# Mutating a minibinder against a translation initiation inhibitor

The target is a translation initiation inhibitor.

Target sequence: MTDTADHPYSPAKRVGNHIYVSGALSVDRDYQPVASRREALDAALERMTERLATAGGELRHVVKLTYFVTDLTLREEANQQFHNHFSEARPARTFLEVSRLPYGSTVEIDAIAYVGED

Starting binder sequence: EVRFPNGLTLREQLRSLYRTAVSLIRRILSQPADGAEGEAYQRRRVRRVLDDTAARMAEAIEWNRANQ

Here is the predicted structure of the unmutated complex.
């Protein structure tokens, strides 16, 4: 009956040294979609990074990202974002277009991270 | 001492959230702001990061209290 008994999944799940991050949507604090292309990419990545932190991970631990977008033409801007955040050991990436995302979002990013070396 | 399912204590959880917020804000502020619109965008992103971090810290504190 408590709220804690009804959590079907975690924003981030840690299994040993591996962290699995649930998809982070391009929304503001009121769950309204972020309209600008660059702002949507920034919001999704920053929220993914915040979720990763709940499991003790940082961006440098990310080994795989998946970008779900509603407009494939975002790929070039996503490439620039990727370059700006991952300058040394770049993670693997899947990038794909989907019909819809929750809340009318245009970007969702999930991640897999590994926190074993440091 | 109670640990979250990820194995972290409350202190470790809060430290991780704090460090990530600082890192994100530093990255945001290191990017050029293009005039007044760019500066407003930076402020909006920083505010969002701070609000999200506070909410996640509050959630961690409440989870820890409820699981004592």
């Amino acid at each position: 009956m408590t709220d804690t008994a009804d959590h079907p999944y975690s924003p981030a799940k840690r299994v040993g040294n591996h962290i699995y991050v649930s998809g982070a949507l391009s929304v503001d604090r009121d769950y309204q979609p972020v309209a600008s292309r660059r702002e949507a990419l920034d919001a999704a990545l920053e929220r993914m990074t915040e979720r990763l932190a709940t499991a003790g991970g940082e961006l440098r631990h990310v080994v795989k990202l998946t970008y779900f977008v509603t407009d494939l033409t975002l790929r070039e801007e996503a490439n620039q974002q990727f370059h700006n955040h991952f300058s040394e050991a770049r993670p693997a990436r899947t990038f794909l277009e989907v019909s819809r995302l929750p809340y009318g979002s245009t970007v969702e990013i999930d991640a897999i991270a590994y926190v074993g070396e440091d | 001492e109670v640990r979250f399912p990820n194995g972290l204590t409350l202190r470790e959880q809060l430290r991780s959230l704090y460090r990530t917020a600082v890192s994100l804000i530093r990255r945001i502020l290191s990017q050029p702001a293009d005039g007044a619109e760019g500066e407003a965008y930076q402020r909006r992103r920083v505010r969002r990061v701070l609000d999200d971090t506070a909410a996640r810290m509050a959630e961690a504190i409440e989870w820890n209290r409820a699981n004592q």

All structures here are computer models, and every effect on binding is predicted from them rather than measured.

## 1. p.Arg56Leu

Benchmarked against the starting design, the p.Arg56Leu variant ranks higher for predicted binding. Arg56, in the binder's second helix, rests against target Glu50 but lies near two other positive side chains, target Arg47 and Arg51. Leucine keeps the Glu50 contact and adds target Thr54, while binder Leu8 now meets target Ala55. The gain probably comes from exchanging charge repulsion for nonpolar packing. This variant becomes the incumbent, the design on which further mutations are made.

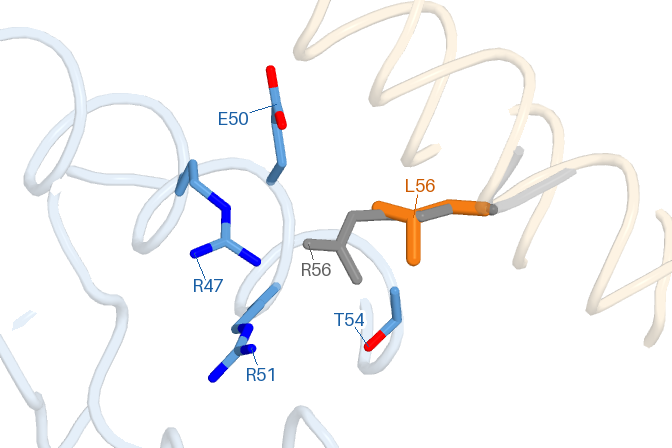
The p.Arg56Leu site, with the old side chain in gray, the new one in orange and target Arg47, Glu50, Arg51 and Thr54 in blue. Each close-up shows one of several predicted models, with close polar atoms joined by dashes; only those that persist from model to model count as bonds in the text.

## 2. p.Ser16Trp and p.Val49Arg

Our model suggests that p.Ser16Trp with p.Val49Arg severely hinders recognition of the target. Binder Ser16, in the first helix, hydrogen-bonds to the backbone of target Ala53, while Val49, in the second, only grazes target Glu46 and Glu50. The variant cannot be placed reliably on the target. Tryptophan may be too large for the serine's space, but either mutation could be responsible. Neither is kept.

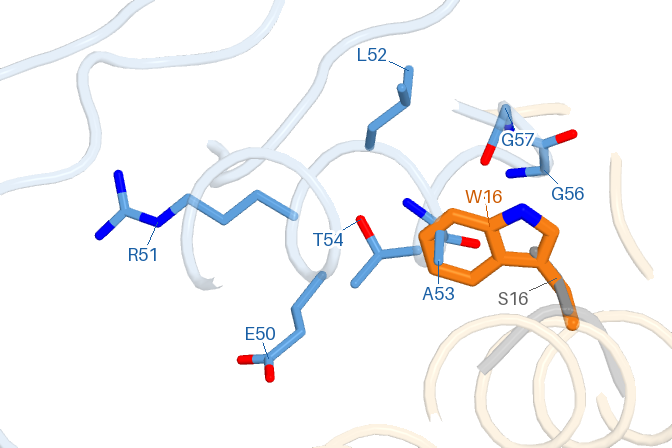
The p.Ser16Trp mutation, overlaid on the incumbent's pose near target Ala53 and Thr54.

## 3. p.Gln13Asp and p.Arg48Lys

With p.Gln13Asp and p.Arg48Lys, the binder is predicted to bind about as strongly as the incumbent, which stays. In the first helix, the shorter Asp13 largely gives up glutamine's contact with target Thr54. In the second, Arg48 lies against target Ala43 and forms a salt bridge with Glu46, whereas lysine pairs with target Glu50, which binder Leu56 no longer contacts. One salt bridge may compensate for the other.

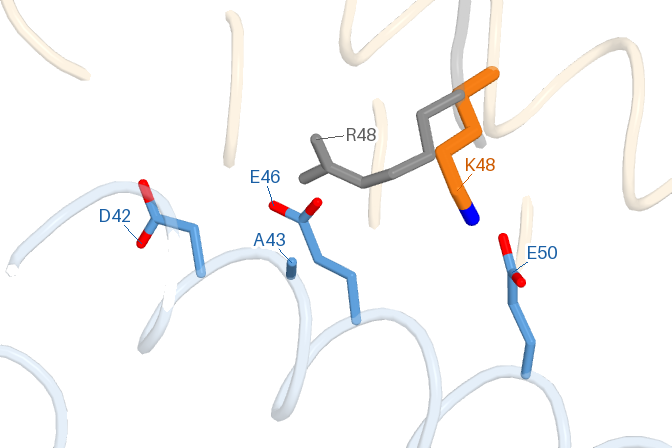
The p.Arg48Lys site with target Asp42, Ala43, Glu46 and Glu50.

## 4. p.Leu24Ala and p.Arg48Leu

Against the incumbent, the variant carrying p.Leu24Ala and p.Arg48Leu ranks far lower for predicted binding and is dropped. Leu24, in the first helix, nestles against target Glu46, Thr49 and Glu50, while alanine makes no lasting contact. Leu48 touches target Asp28 and Ala43 but cannot form a salt bridge. New contacts from binder Val49 to target Glu46 and binder Thr53 to target Glu50 apparently cannot offset the combined loss of packing and charge pairing.

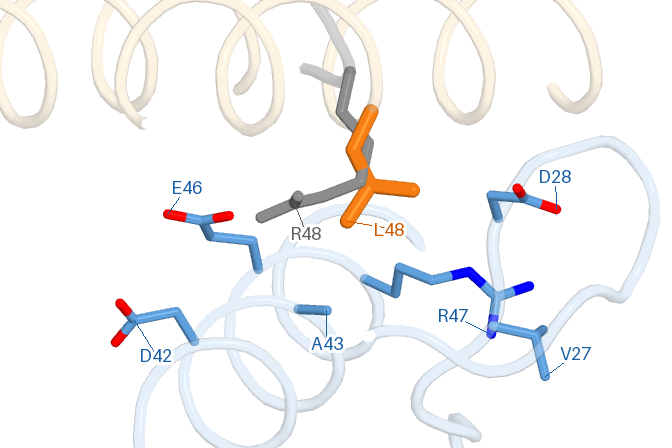
The p.Arg48Leu site with target Asp28, Ala43 and Glu46.

## 5. p.Tyr41Arg and p.Arg45Lys

Modelling suggests that p.Tyr41Arg with p.Arg45Lys greatly impairs recognition, so the incumbent stands. In the binder's second helix, Tyr41 leans on target Glu39 and hydrogen-bonds to Asp42. Binder Arg45 forms salt bridges with both target Asp42 and Glu46, despite lying near target Arg38. The variant has no dependable bound arrangement, which suggests that this acidic patch needs particular side-chain shapes as well as positive charge.

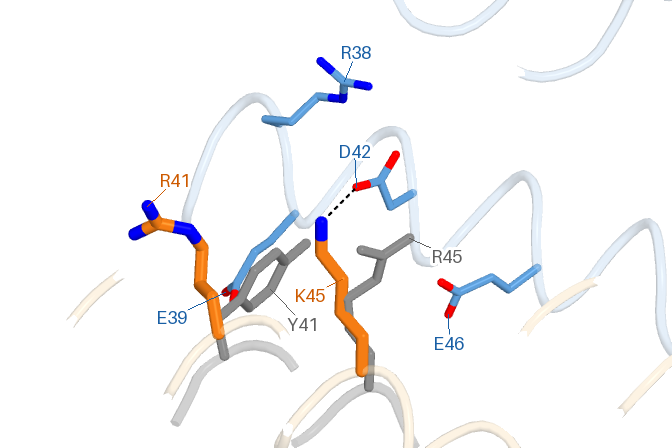
The p.Tyr41Arg and p.Arg45Lys sites with target Arg38, Glu39, Asp42 and Glu46.

## 6. p.Asn6Met and p.Arg48Asn

If the binder receives p.Asn6Met and p.Arg48Asn, it is expected to bind less strongly. Asn6, in a binder loop, hydrogen-bonds to the backbone of target Thr54, and methionine replaces that bond with packing against Thr54 and Ala55. Binder Asn48 loses the bridge to target Glu46 and only brushes Glu50. Either lost polar contact could explain the decline, which occurs despite a new salt bridge from binder Asp51 to target Arg29. Both mutations are discarded.

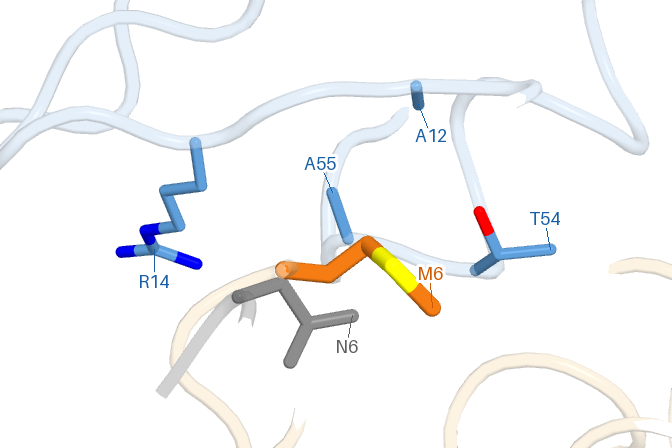
The p.Asn6Met site with target Arg14, Thr54 and Ala55.

## 7. p.Asp51Glu

Benchmarked against the incumbent, p.Asp51Glu ranks about equally for predicted binding and is not adopted. Asp51, in the second helix, touches Arg29 in a target loop. The longer glutamate keeps that contact and adds a salt bridge. The bridge may bring little because charged groups give up water and freedom of movement when they pair.

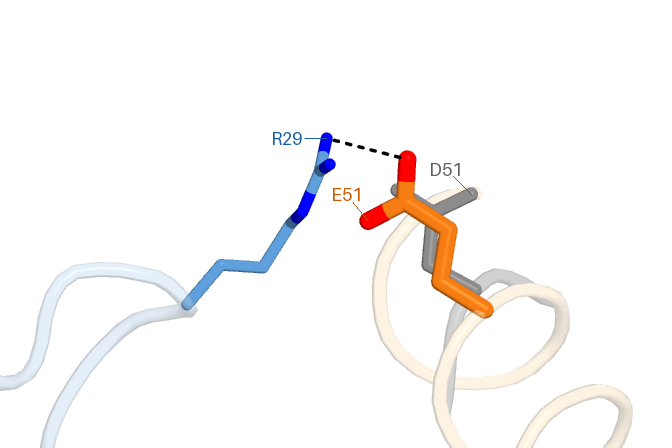
The p.Asp51Glu site with target Arg29.

## 8. p.Thr20Arg and p.Arg45Tyr

Our model suggests that p.Thr20Arg with p.Arg45Tyr strongly hinders recognition, and neither is retained. Thr20, in the first helix, sits against target Thr49 and Ala53, where arginine may be too bulky. Tyrosine at binder position 45 cannot reproduce the salt bridges to target Asp42 and Glu46. No convincing complex emerges, so both explanations remain tentative.

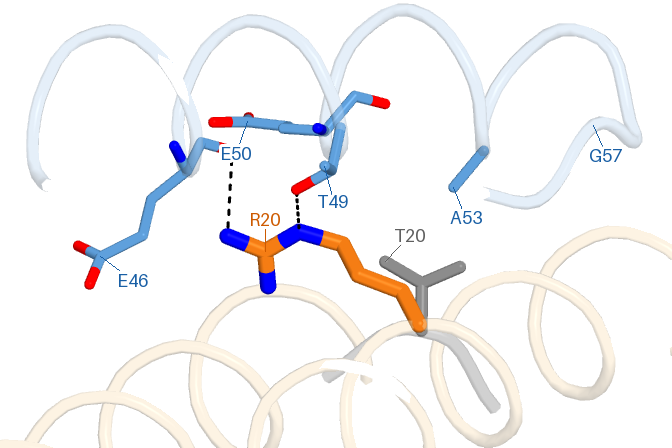
The p.Thr20Arg site with target Glu46, Thr49, Glu50 and Ala53.

## 9. p.Tyr41Gln and p.Arg45Asn

With p.Tyr41Gln and p.Arg45Asn, the binder is predicted to bind far less strongly. These neutral amides remove the ring that rests on target Glu39 and the charge that pairs with target Asp42 and Glu46, and the binder's placement becomes uncertain. Hydrogen-bonding ability alone seems insufficient here, although the two positions' contributions cannot be separated. The incumbent remains.

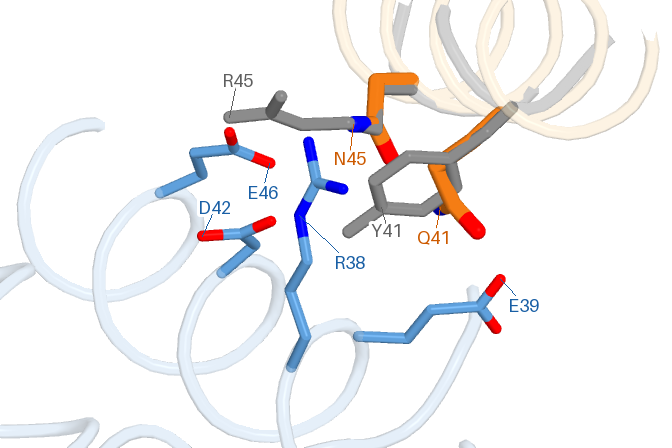
The p.Tyr41Gln and p.Arg45Asn mutations, overlaid on the incumbent's pose beside target Arg38, Glu39, Asp42 and Glu46.

## 10. p.Thr20Ser and p.Arg27His

Compared with the incumbent, the variant carrying p.Thr20Ser and p.Arg27His ranks higher for predicted binding. Both sites lie in the first helix. Binder Arg27 touches target His85 and hydrogen-bonds to the backbone of Asn84. Histidine fits against both and hydrogen-bonds to His85, while binder Gln31 gains a bond to target Asn84.

Meanwhile, binder Ser20 only skims the surface that threonine covers, and binder Leu24 loses contact with target Glu46 and Glu50. A closer fit of the histidine ring is a plausible source of the gain, but neither mutation is tested alone. Both pass into the new incumbent.

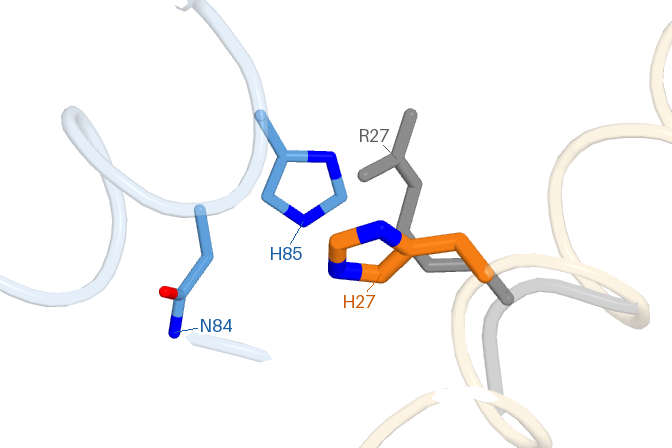
The p.Arg27His site with target Asn84 and His85.

## 11. p.Gln42Arg and p.Asp51Glu

Modelling suggests that p.Gln42Arg with p.Asp51Glu has little effect on recognition, so the incumbent is unchanged. Position 42, in the binder's second helix, makes no persistent target contact with either side chain. Binder Asp51 has none in this incumbent either, and glutamate scarcely reaches target Arg29. Binder Leu24 regains target Glu46, while binder Gln31 loses its bond to target Asn84. Both mutated sites appear peripheral.

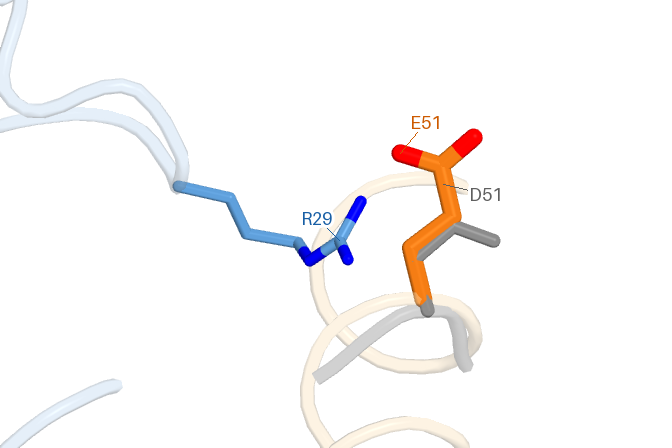
The p.Asp51Glu site of the double mutant, with target Arg29.

## 12. p.Asp51Glu

If the current incumbent receives p.Asp51Glu alone, it is expected to bind about as strongly. Glutamate again only brushes target Arg29, and binder Leu24 again meets target Glu46. The bond from binder Gln31 survives this time with a similar outcome, suggesting that it contributes little. The mutation is left out.

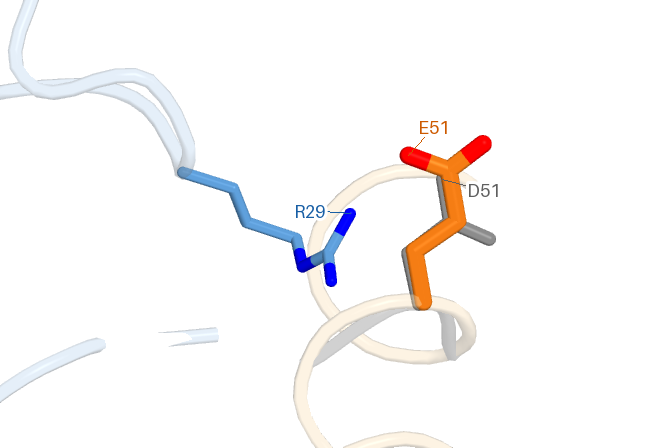
The single p.Asp51Glu mutation beside target Arg29.

## 13. p.Tyr41Trp

Against the incumbent, p.Tyr41Trp ranks lower for predicted binding and is rejected. Like tyrosine, tryptophan lies on target Glu39 and hydrogen-bonds to Asp42, and it adds packing against Asp42. Binder Asn6 and Leu24 also gain contacts, with target Ala55 and Glu46 respectively. These contacts do not explain the decline.

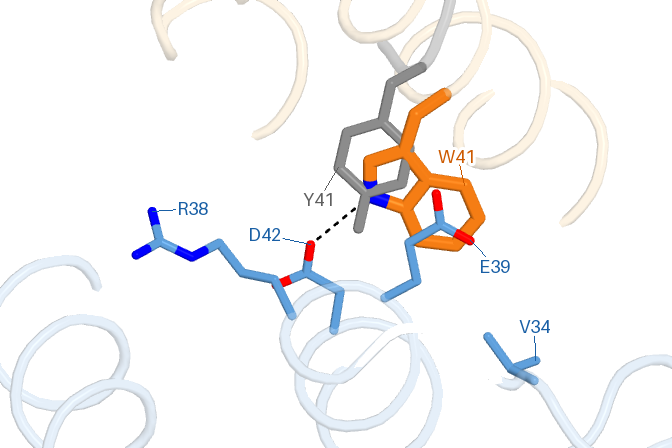
The p.Tyr41Trp site with target Val34, Arg38, Glu39 and Asp42.

## 14. p.Glu59Asp

Our model suggests that p.Glu59Asp leaves recognition essentially unchanged, and it is not carried forward. Glu59, in the second helix, touches target Met1, a contact the shorter aspartate does not maintain. Binder Leu24 recovers target Glu46 and Glu50, while binder Gln31 releases target Asn84. Chain ends are often mobile, so touching Met1 is probably worth little.

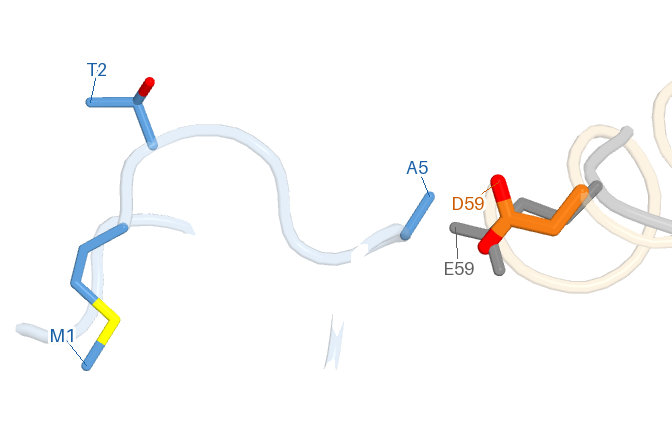
The p.Glu59Asp site with target Met1, Thr2 and Ala5.

## 15. p.Leu24Gly and p.Ala60Phe

With p.Leu24Gly and p.Ala60Phe, the binder is predicted to bind less strongly, so the incumbent stays. Glycine removes leucine's contact with target Thr49 and may also destabilize the first helix. In the second helix, Phe60 reaches target Thr54 where alanine has no regular partner, but binder Leu56 loses target Glu50. As in variant 4, trimming Leu24 accompanies a decline, though a second mutation again clouds the cause.

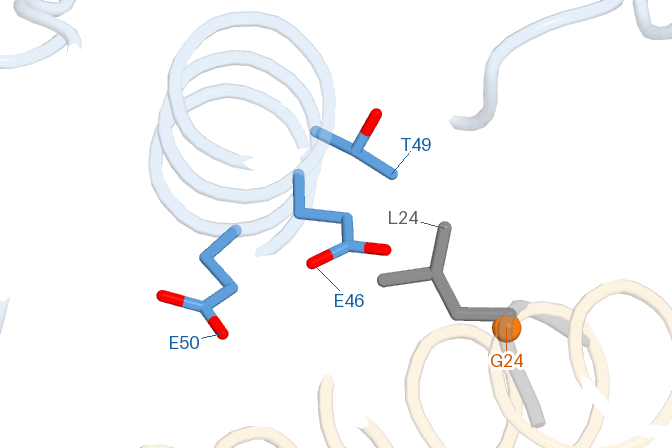
The p.Leu24Gly site with target Glu46, Thr49 and Glu50.

## 16. p.Arg48Thr

Benchmarked against the incumbent, p.Arg48Thr ranks far lower for predicted binding and is discarded. Short, neutral threonine replaces the arginine that covers target Ala43 and pairs with Glu46, and no reliable binding mode is found. This variant isolates position 48. Positive charge on a long side chain seems to matter, since the lysine variant holds level while those with leucine, asparagine or threonine all fall.

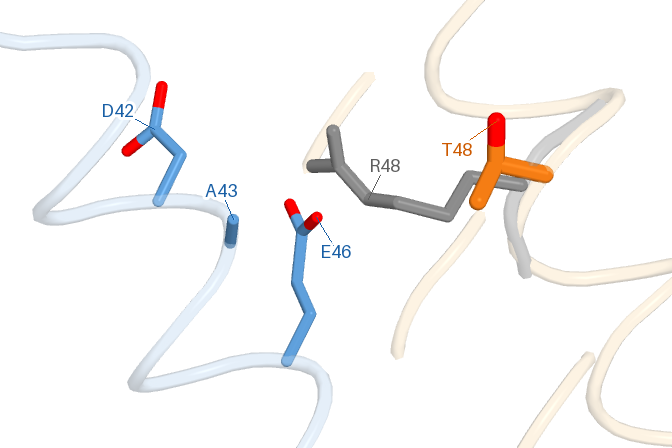
The p.Arg48Thr mutation, overlaid on the incumbent's pose near target Asp42, Ala43 and Glu46.

## 17. p.Asp52Asn and p.Leu56Met

Modelling suggests that p.Asp52Asn with p.Leu56Met hinders recognition, and neither is kept. Asp52, in the second helix, lies against the like-charged target Glu50, to which asparagine can hydrogen-bond. Binder Met56 keeps target Glu50 but exchanges Thr54 for Arg51. Elsewhere, binder Asn6 and Leu24 gain packing, and Gln31 loses its hydrogen bond. Losing leucine's fit against target Thr54 may outweigh the relief of repulsion, but the two mutations' effects are not separated.

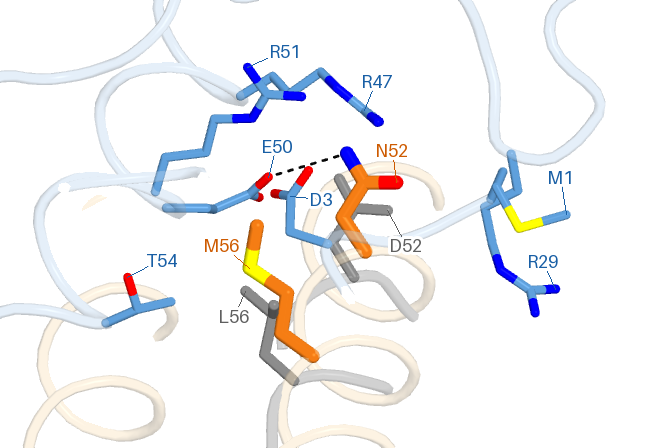
The p.Asp52Asn and p.Leu56Met sites with target Arg47, Glu50, Arg51 and Thr54.

## The final design and what the target favors

The best design is variant 10, which carries p.Thr20Ser, p.Arg27His and p.Arg56Leu. It ranks far above the starting design for predicted binding, and its interface is modelled with confidence.

Final binder sequence: EVRFPNGLTLREQLRSLYRSAVSLIRHILSQPADGAEGEAYQRRRVRRVLDDTAALMAEAIEWNRANQ

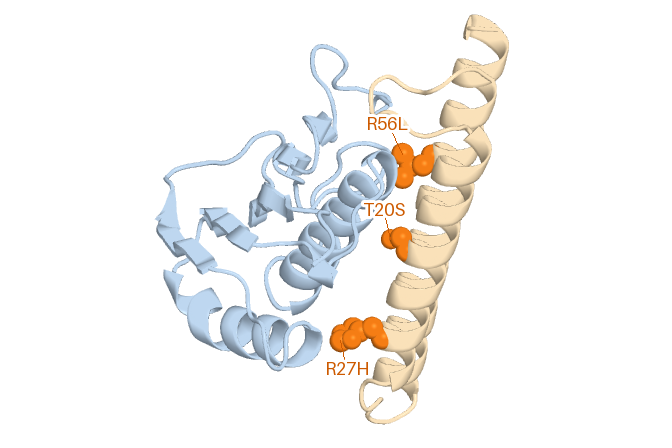
The final complex, with the target in pale blue, the binder in pale orange and the side chains that differ from the start as orange spheres.

The predictions favor long, positive side chains facing the target's acidic helical stripe of Glu39, Asp42 and Glu46. Binder Arg48 has the clearest support, with lysine a possible substitute. Binder Arg45 bridges two carboxylates, though it is only changed alongside other residues, and Arg44 pairs with target Glu39 but is untested. At binder position 41, tyrosine is preferred even to tryptophan.

Around target Thr49, Glu50, Ala53 and Thr54, the predictions favor leucines at binder positions 24 and 56 and small residues at 16 and 20. Histidine at binder position 27, facing target Asn84 and His85, is favored together with Ser20. Of these choices, only Leu56 is tested alone.

The models argue against neutralizing binder Arg45 or Arg48, trimming Leu24, crowding positions 16 and 20, or placing a positive charge beside target Arg47 and Arg51. The changes tried at binder positions 42, 51 and 59 offer little, and an extra contact does not by itself promise stronger predicted binding.